# Reading a nanobody interface with a bacterial DUF2185 protein

The surface this nanobody covers is a patch of strands bearing aromatic and aliphatic side chains, bordered by loops and helical turns rich in acidic residues. It belongs to a bacterial DUF2185 domain-containing protein.

Target sequence: MAQRPTADFPPGYALASKRVAQQRRPVRFMYRESPDNEQDSGWRFFSGDEDQTYADDPDNIGLYSVGTIAEIDPSVIPFLNTEPPCAFERDRVDQSFRASEGYDFTPEELG

Starting nanobody: QVQLQESGGGLVQAGSSLRLACAATGSGRPFDLLGWYRQAPGKQRGMVAIISANGDTFYADSVKGRFTISRDNAKNTVYLQMNSLKPEDTATYYCHAERTPLVNNRYRRKTYWGQGTQVTVSS

This is the structural model for those sequences.
Amino acid sequence: MAQRPTADFPPGYALASKRVAQQRRPVRFMYRESPDNEQDSGWRFFSGDEDQTYADDPDNIGLYSVGTIAEIDPSVIPFLNTEPPCAFERDRVDQSFRASEGYDFTPEELG
Amino acid sequence: QVQLQESGGGLVQAGSSLRLACAATGSGRPFDLLGWYRQAPGKQRGMVAIISANGDTFYADSVKGRFTISRDNAKNTVYLQMNSLKPEDTATYYCHAERTPLVNNRYRRKTYWGQGTQVTVSS
């Protein structure tokens, strides 16, 4: 009789590219913004190999639980309770994440 | 520039149905996430329903089974079918859109809000 481990990270959904969520590639870029609703964790997760064409296709971005992403790449877990706004990145999957303090959360228009 | 325009609100009696629509203009690309939020006076804006580009949905518990969100990507439009309306559903309903473009080789969240449409449900 096993119980599920209690997750100690935000409940709710995240957005992630399907390269992370379906192809199970590790995360190389992630950020958290203040959520628009209580069910949104504010987290967004990317593998870092998505080119412009992939990123421009919204069928490549989907809704997932934070827990689903954490199961795919446990290296994100230590960061999940970081208060928004925050961003973390790494150049390679074998590196530790670093804070992206210069990441600009200010909206920019799409051309 | 992106603009979201809601329609379909009104004053109805409890138990009635309404269908909201929100058309997006000024974007050449579909949105990752479309949704409906509502705000009653003196309360915070709350999520009602959201839908991803491939049709995954999420609903607030208070509307589950009564409301249905759908989208038409060709028309860049999201809909909310509201059945079995209750006085508690009285609020201004806002359309919301999100995309995550790649800007300077980094993803960047952009969100957009409509102006709102009033739904009033009398008992």

All structures and binding changes here are computed predictions, not experimental observations. Residues are numbered sequentially along each chain, not by an antibody scheme. Every mutation is in the binder, and each variant is built on and compared with the current lead, initially the starting nanobody.

## Variant 1: Arg108→Tyr/Arg109→Pro

Problem: In CDR3, Arg108 hydrogen-bonds to the target backbone at Thr106 and Pro107, while Arg109 forms salt bridges with the target's Glu33 and Asp36. What follows from replacing both?

Solution: The predicted effect is strongly negative. Tyr108 only grazes the target's Tyr103, and Pro109 rests against its Tyr31 and Tyr103 without salt bridges. Removing two positive charges beside acidic loops probably hurts, though neither mutation is isolated.

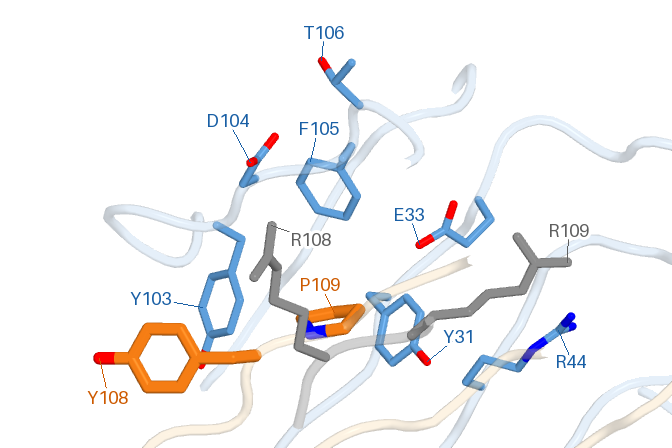
Arg108→Tyr/Arg109→Pro near the target's Tyr31, Glu33 and Tyr103, with old side chains gray, new ones orange and target residues blue. Only one of the repeated predictions is pictured each time, with dashes for its possible hydrogen bonds; only those that persist from model to model count as bonds in the text.

## Variant 2: Phe58→Val

Problem: Phe58 in CDR2 lies against the target's Gln39. How does a smaller, branched side chain fare?

Solution: It is expected to enhance affinity, and this variant becomes the current lead. Val58 still touches Gln39, and the binder's Tyr59 gains a backbone hydrogen bond to that residue, although binder His96 loses its bond to target Asp36. Less bulk may let CDR2 settle closer.

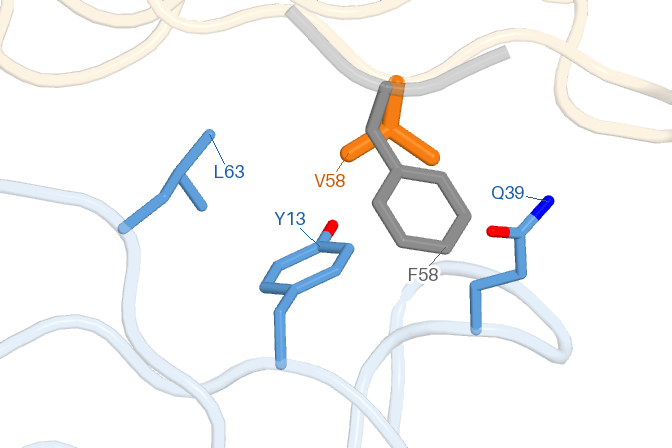
Phe58→Val beside the target's Tyr13, Gln39 and Leu63.

## Variant 3: Tyr107→Phe/Thr111→Ser

Problem: In CDR3, Tyr107 contacts the target's Phe29, Phe46, Glu50 and Ala55, while Thr111 brushes its Glu109. What happens when they lose a hydroxyl and a methyl, respectively?

Solution: The pair is inferior by the score. Phe107 loses the Phe29 contact but makes a backbone hydrogen bond to the target's Tyr103, and Ser111 bonds to target Glu108. These contacts do not clearly explain the decline.

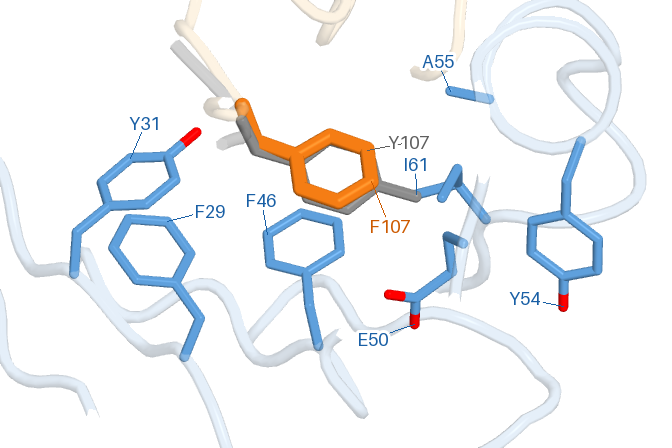
Tyr107→Phe among the target's Phe29, Phe46, Glu50 and Ala55.

## Variant 4: Pro30→Arg

Problem: Pro30 in CDR1 sits against the target's Pro58, between two aspartates. What does a positive charge do here?

Solution: The predicted effect is neutral, so the current lead stays. Arg30 keeps the Pro58 contact and forms salt bridges with the target's Asp57 and Asp59. Their benefit may be offset by the cost of stripping water from the charges.

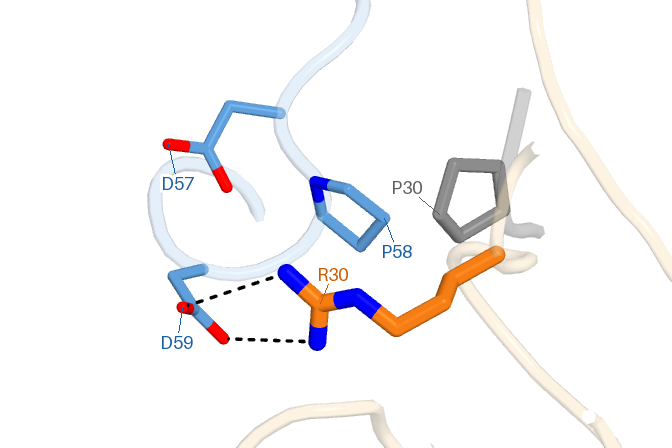
Pro30→Arg beside the target's Asp57, Pro58 and Asp59.

## Variant 5: Pro30→Ile/Arg108→Asn

Problem: Pro30 touches the target's Pro58. In the current lead, Arg108 forms salt bridges with target Asp104 and Glu108 and bonds to the backbone of Thr106. How do two uncharged replacements compare?

Solution: They are expected to reduce affinity. Ile30 preserves the Pro58 contact, but Asn108 scarcely reaches the target's Tyr103 and Asp104. Losing arginine's length and charge is the likelier cause.

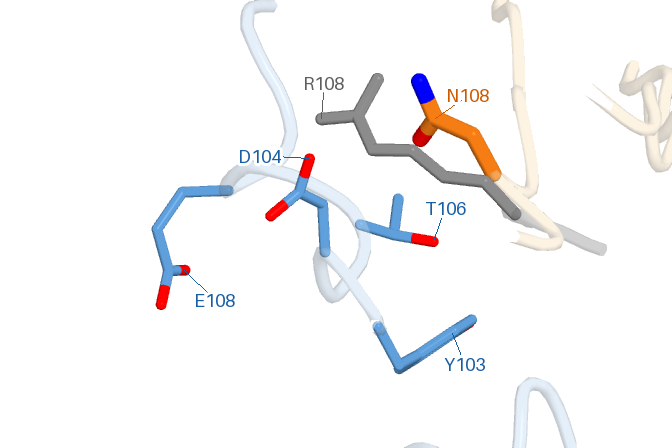
Arg108→Asn near the target's Tyr103, Asp104, Thr106 and Glu108.

## Variant 6: Ala53→Ser

Problem: Ala53 in CDR2 also rests on the target's Pro58. Does adding a hydroxyl matter?

Solution: It is predicted to be harmless but no improvement, and is not kept. Ser53 hydrogen-bonds to the Pro58 backbone, perhaps merely replacing a bond to water.

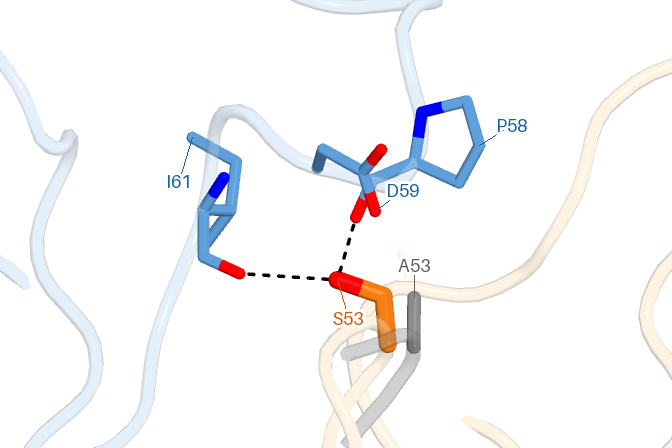
Ala53→Ser beside the target's Pro58, Asp59 and Ile61.

## Variant 7: Asn54→Val

Problem: Asn54 in CDR2 lightly touches the target's Lys18 and Asp59. How does a nonpolar side chain do there?

Solution: The mutation is predicted to be harmful. Val54 presses against Asp59, plausibly screening a charged group from water while offering no hydrogen bond in return.

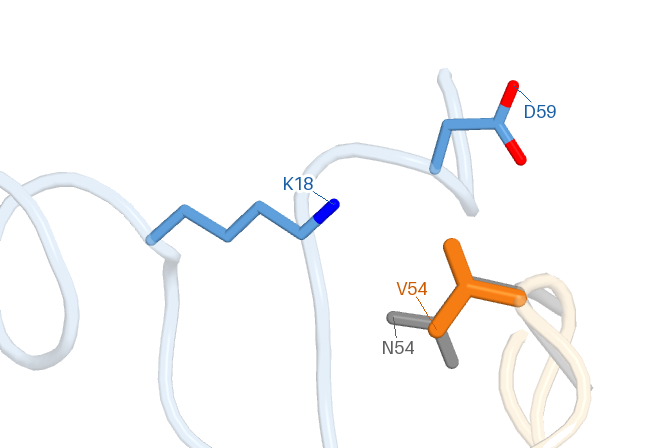
Asn54→Val near the target's Lys18 and Asp59.

## Variant 8: Ser52→Ala/Leu102→Glu

Problem: Ser52 in CDR2 contacts the target's Leu63, and Leu102 in CDR3 lies against its Asp51, Gln52 and Ala55. What is the effect of trimming one and charging the other?

Solution: The variant is far inferior by the score. Ala52 retains Leu63, but Glu102 hardly meets Gln52, and binder Tyr107 loses the target's Phe46, Glu50 and Ala55. Repulsion from this acidic stretch may displace CDR3, although Ala52 could contribute.

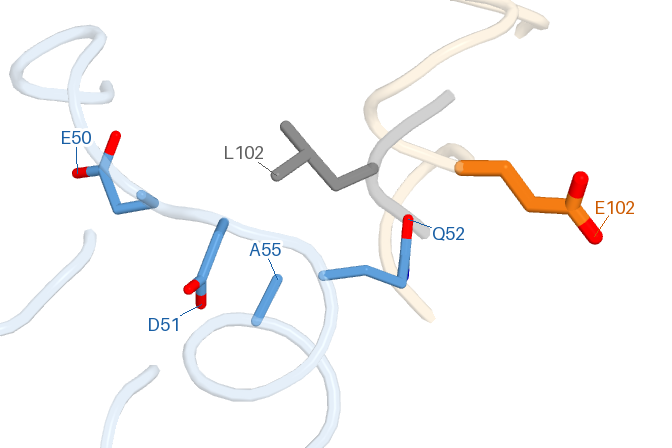
Leu102→Glu near the target's Glu50, Asp51, Gln52 and Ala55.

## Variant 9: Pro30→Ile/Tyr107→Leu

Problem: Pro30 meets the target's Pro58, and Tyr107 spans its Phe29, Phe46, Glu50 and Ala55. What if both become branched aliphatic residues?

Solution: Predicted affinity is essentially unchanged, and the current lead stands. Ile30 keeps Pro58, while Leu107 keeps Phe46 and Glu50 and makes a backbone hydrogen bond to the target's Tyr103. An aromatic ring seems dispensable here.

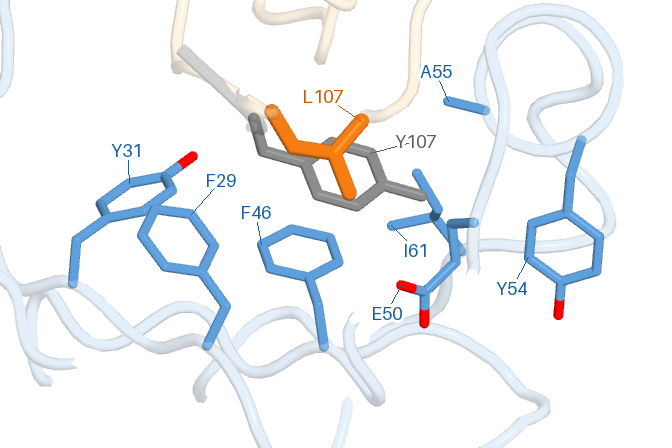
Tyr107→Leu among the target's Phe29, Phe46, Glu50 and Ala55.

## Variant 10: Thr111→Ser

Problem: Thr111 makes only glancing contact with the target's Glu109. What does removing its methyl do on its own?

Solution: The predicted effect is negative. Ser111 has no persistent target contact, so the interface explains little; threonine's branching may support the conformation of CDR3. This mutation could also account for the decline in variant 3.

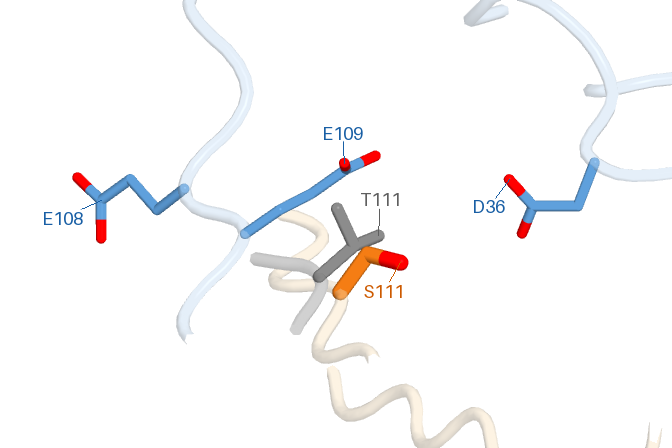
Thr111→Ser near the target's Asp36, Glu108 and Glu109.

## Variant 11: Pro30→Arg/Tyr107→Leu

Problem: Pro30 still rests on the target's Pro58, and Tyr107 on its Phe29, Phe46, Glu50 and Ala55. How do arginine and leucine perform together?

Solution: The combination is predicted to be helpful and becomes the current lead, with Val58 retained. Arg30 touches Pro58 and forms a salt bridge with target Asp59. Leu107 contacts Phe46 and Glu50 and bonds through its backbone to target Tyr103. Neither Arg30 alone nor Leu107 with Ile30 gives a predicted gain, so the benefit appears to need the pairing, for reasons the contacts leave unclear.

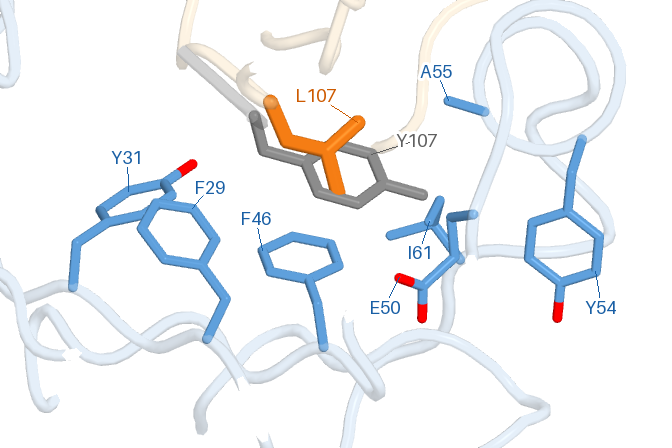
Tyr107→Leu with the target's Phe46, Glu50 and neighboring residues.

## Variant 12: Ala53→Pro/Arg109→Lys

Problem: Ala53 touches the target's Pro58. Arg109 lies on target Tyr31, pairs with Glu33 and Asp36, and bonds to Thr106 through the backbone. What comes of a stiffer CDR2 and a different positive side chain?

Solution: The pair is expected to reduce affinity sharply. Pro53 keeps Pro58, but Lys109 retains only the Asp36 salt bridge, and binder Arg30 loses its bridge to target Asp59. Arginine's broad tip may span two acids better than lysine's, or proline may distort CDR2.

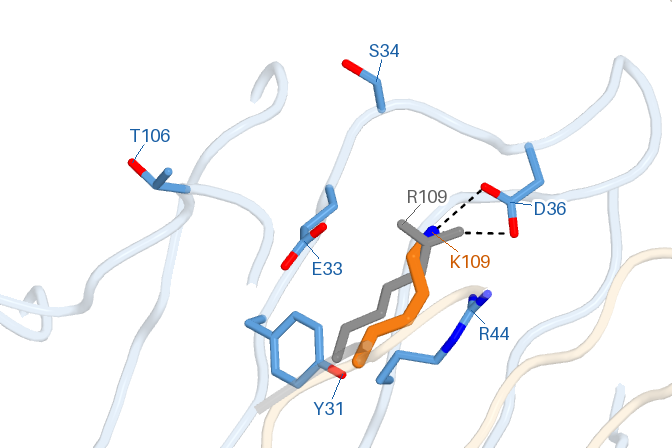
Arg109→Lys among the target's Tyr31, Glu33, Asp36 and Arg44.

## Variant 13: Thr100→Ile

Problem: Thr100 in CDR3 sits on the target's Phe46. How does a larger, fully nonpolar residue compare?

Solution: It is inferior by the score. Ile100 additionally reaches the target's Ile61, but binder Glu98 loses its salt bridge to target Arg44, and Leu107 loses its backbone bond. The extra bulk probably nudges CDR3 out of position.

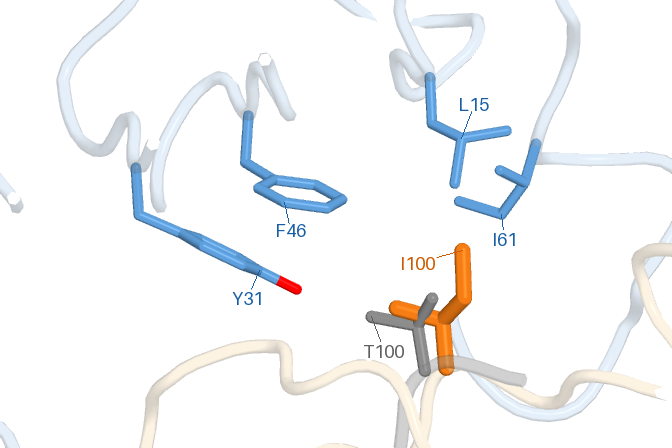
Thr100→Ile beside the target's Leu15, Tyr31, Phe46 and Ile61.

## Variant 14: Ala53→Ser/Thr111→Asp

Problem: Ala53 contacts the target's Pro58, and Thr111 now skims its Thr106. What do a hydroxyl and a negative charge bring?

Solution: The variant is predicted to be very harmful. Ser53 again bonds to the Pro58 backbone, but Asp111 sits near the target's Asp36. The binder shifts, and its Leu107 leaves target Phe46 and Glu50. Since Ser53 alone is neutral on an earlier lead, repulsion at Asp111 is the likelier explanation.

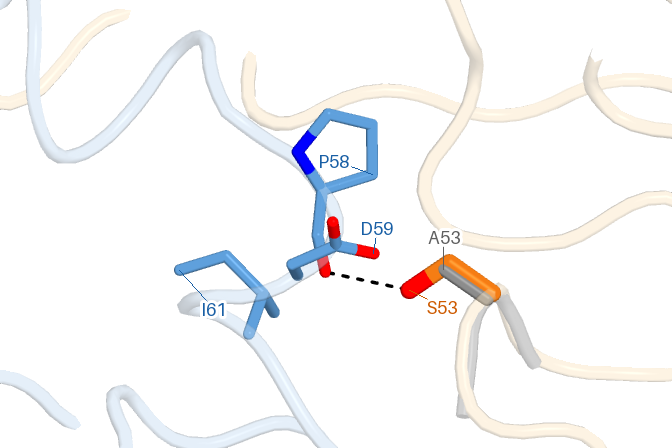
Ala53→Ser near the target's Pro58, Asp59 and Ile61.

## Variant 15: Val103→Ser/Thr111→Asp

Problem: Val103 in CDR3 has no lasting target contact, and Thr111 only brushes the target's Thr106. What happens with serine and aspartate in their places?

Solution: The predicted effect is markedly negative. Ser103 touches the target's Phe29, while Asp111 again approaches target Asp36. The pose moves, and binder Arg106 loses its salt bridge to target Glu89. Two similar results implicate Asp111, though it is never tested alone.

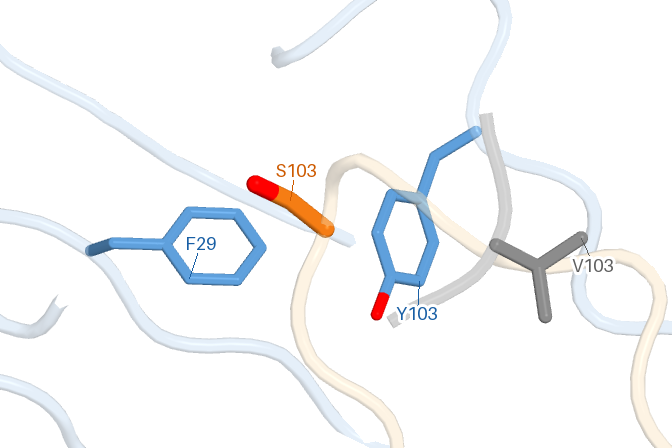
Val103→Ser near the target's Phe29 and Tyr103, with the old binder laid onto the new pose.

## Variant 16: Asn104→Arg

Problem: Asn104 in CDR3 makes no consistent contact with the target. How does a long, positive side chain fare there?

Solution: It is expected to reduce affinity greatly. Arg104 hydrogen-bonds to the backbone of the target's Gly48, but the binder shifts: its Arg106 loses target Glu89, and its Leu107 loses Phe46 and Glu50. Asparagine may help shape the loop, or arginine may simply not fit.

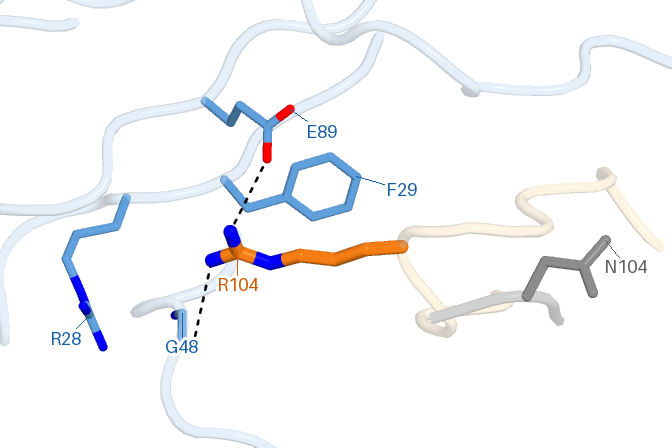
Asn104→Arg near the target's Arg28, Phe29, Gly48 and Glu89, with the old binder laid onto the new pose.

## What the predictions favor

The best design is variant 11, carrying Pro30→Arg/Phe58→Val/Tyr107→Leu. It is far superior to the starting nanobody by the score, and its interface is modelled with confidence.

Final nanobody: QVQLQESGGGLVQAGSSLRLACAATGSGRRFDLLGWYRQAPGKQRGMVAIISANGDTVYADSVKGRFTISRDNAKNTVYLQMNSLKPEDTATYYCHAERTPLVNNRLRRKTYWGQGTQVTVSS

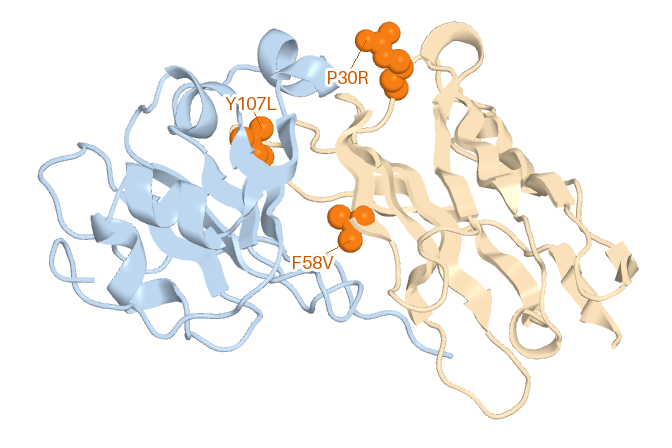
The final complex, with the target pale blue, the binder pale orange and side chains that differ from the start shown as orange spheres.

The predictions favor arginines that meet the target's acidic border. Binder Arg29 and Arg30 pair with target Asp56 and Asp59, Arg106 with Glu89, Arg108 with Asp104, and Arg109 with Glu33 and Asp36. Binder Glu98 supplies the opposite charge for the target's Arg44.

Elsewhere, moderately sized side chains are favored. Binder Val58 fits against target Tyr13, Gln39 and Leu63, Thr100 and Leu107 cover target Phe46, and Leu102 lies along target Asp51 and Gln52. Leu107 shows a predicted benefit only alongside Arg30. Binder position 54 suits a polar residue such as asparagine, which bonds to the target's Lys18.

The predictions argue against acidic residues at binder positions 102 and 111 and against replacing Arg108 or Arg109, though that evidence comes from paired mutations. They also disfavor extra bulk at position 100 and favor keeping Asn104 and Thr111, despite how little those two touch the target. A new contact seems worth having only if CDR3 keeps the ones it already makes.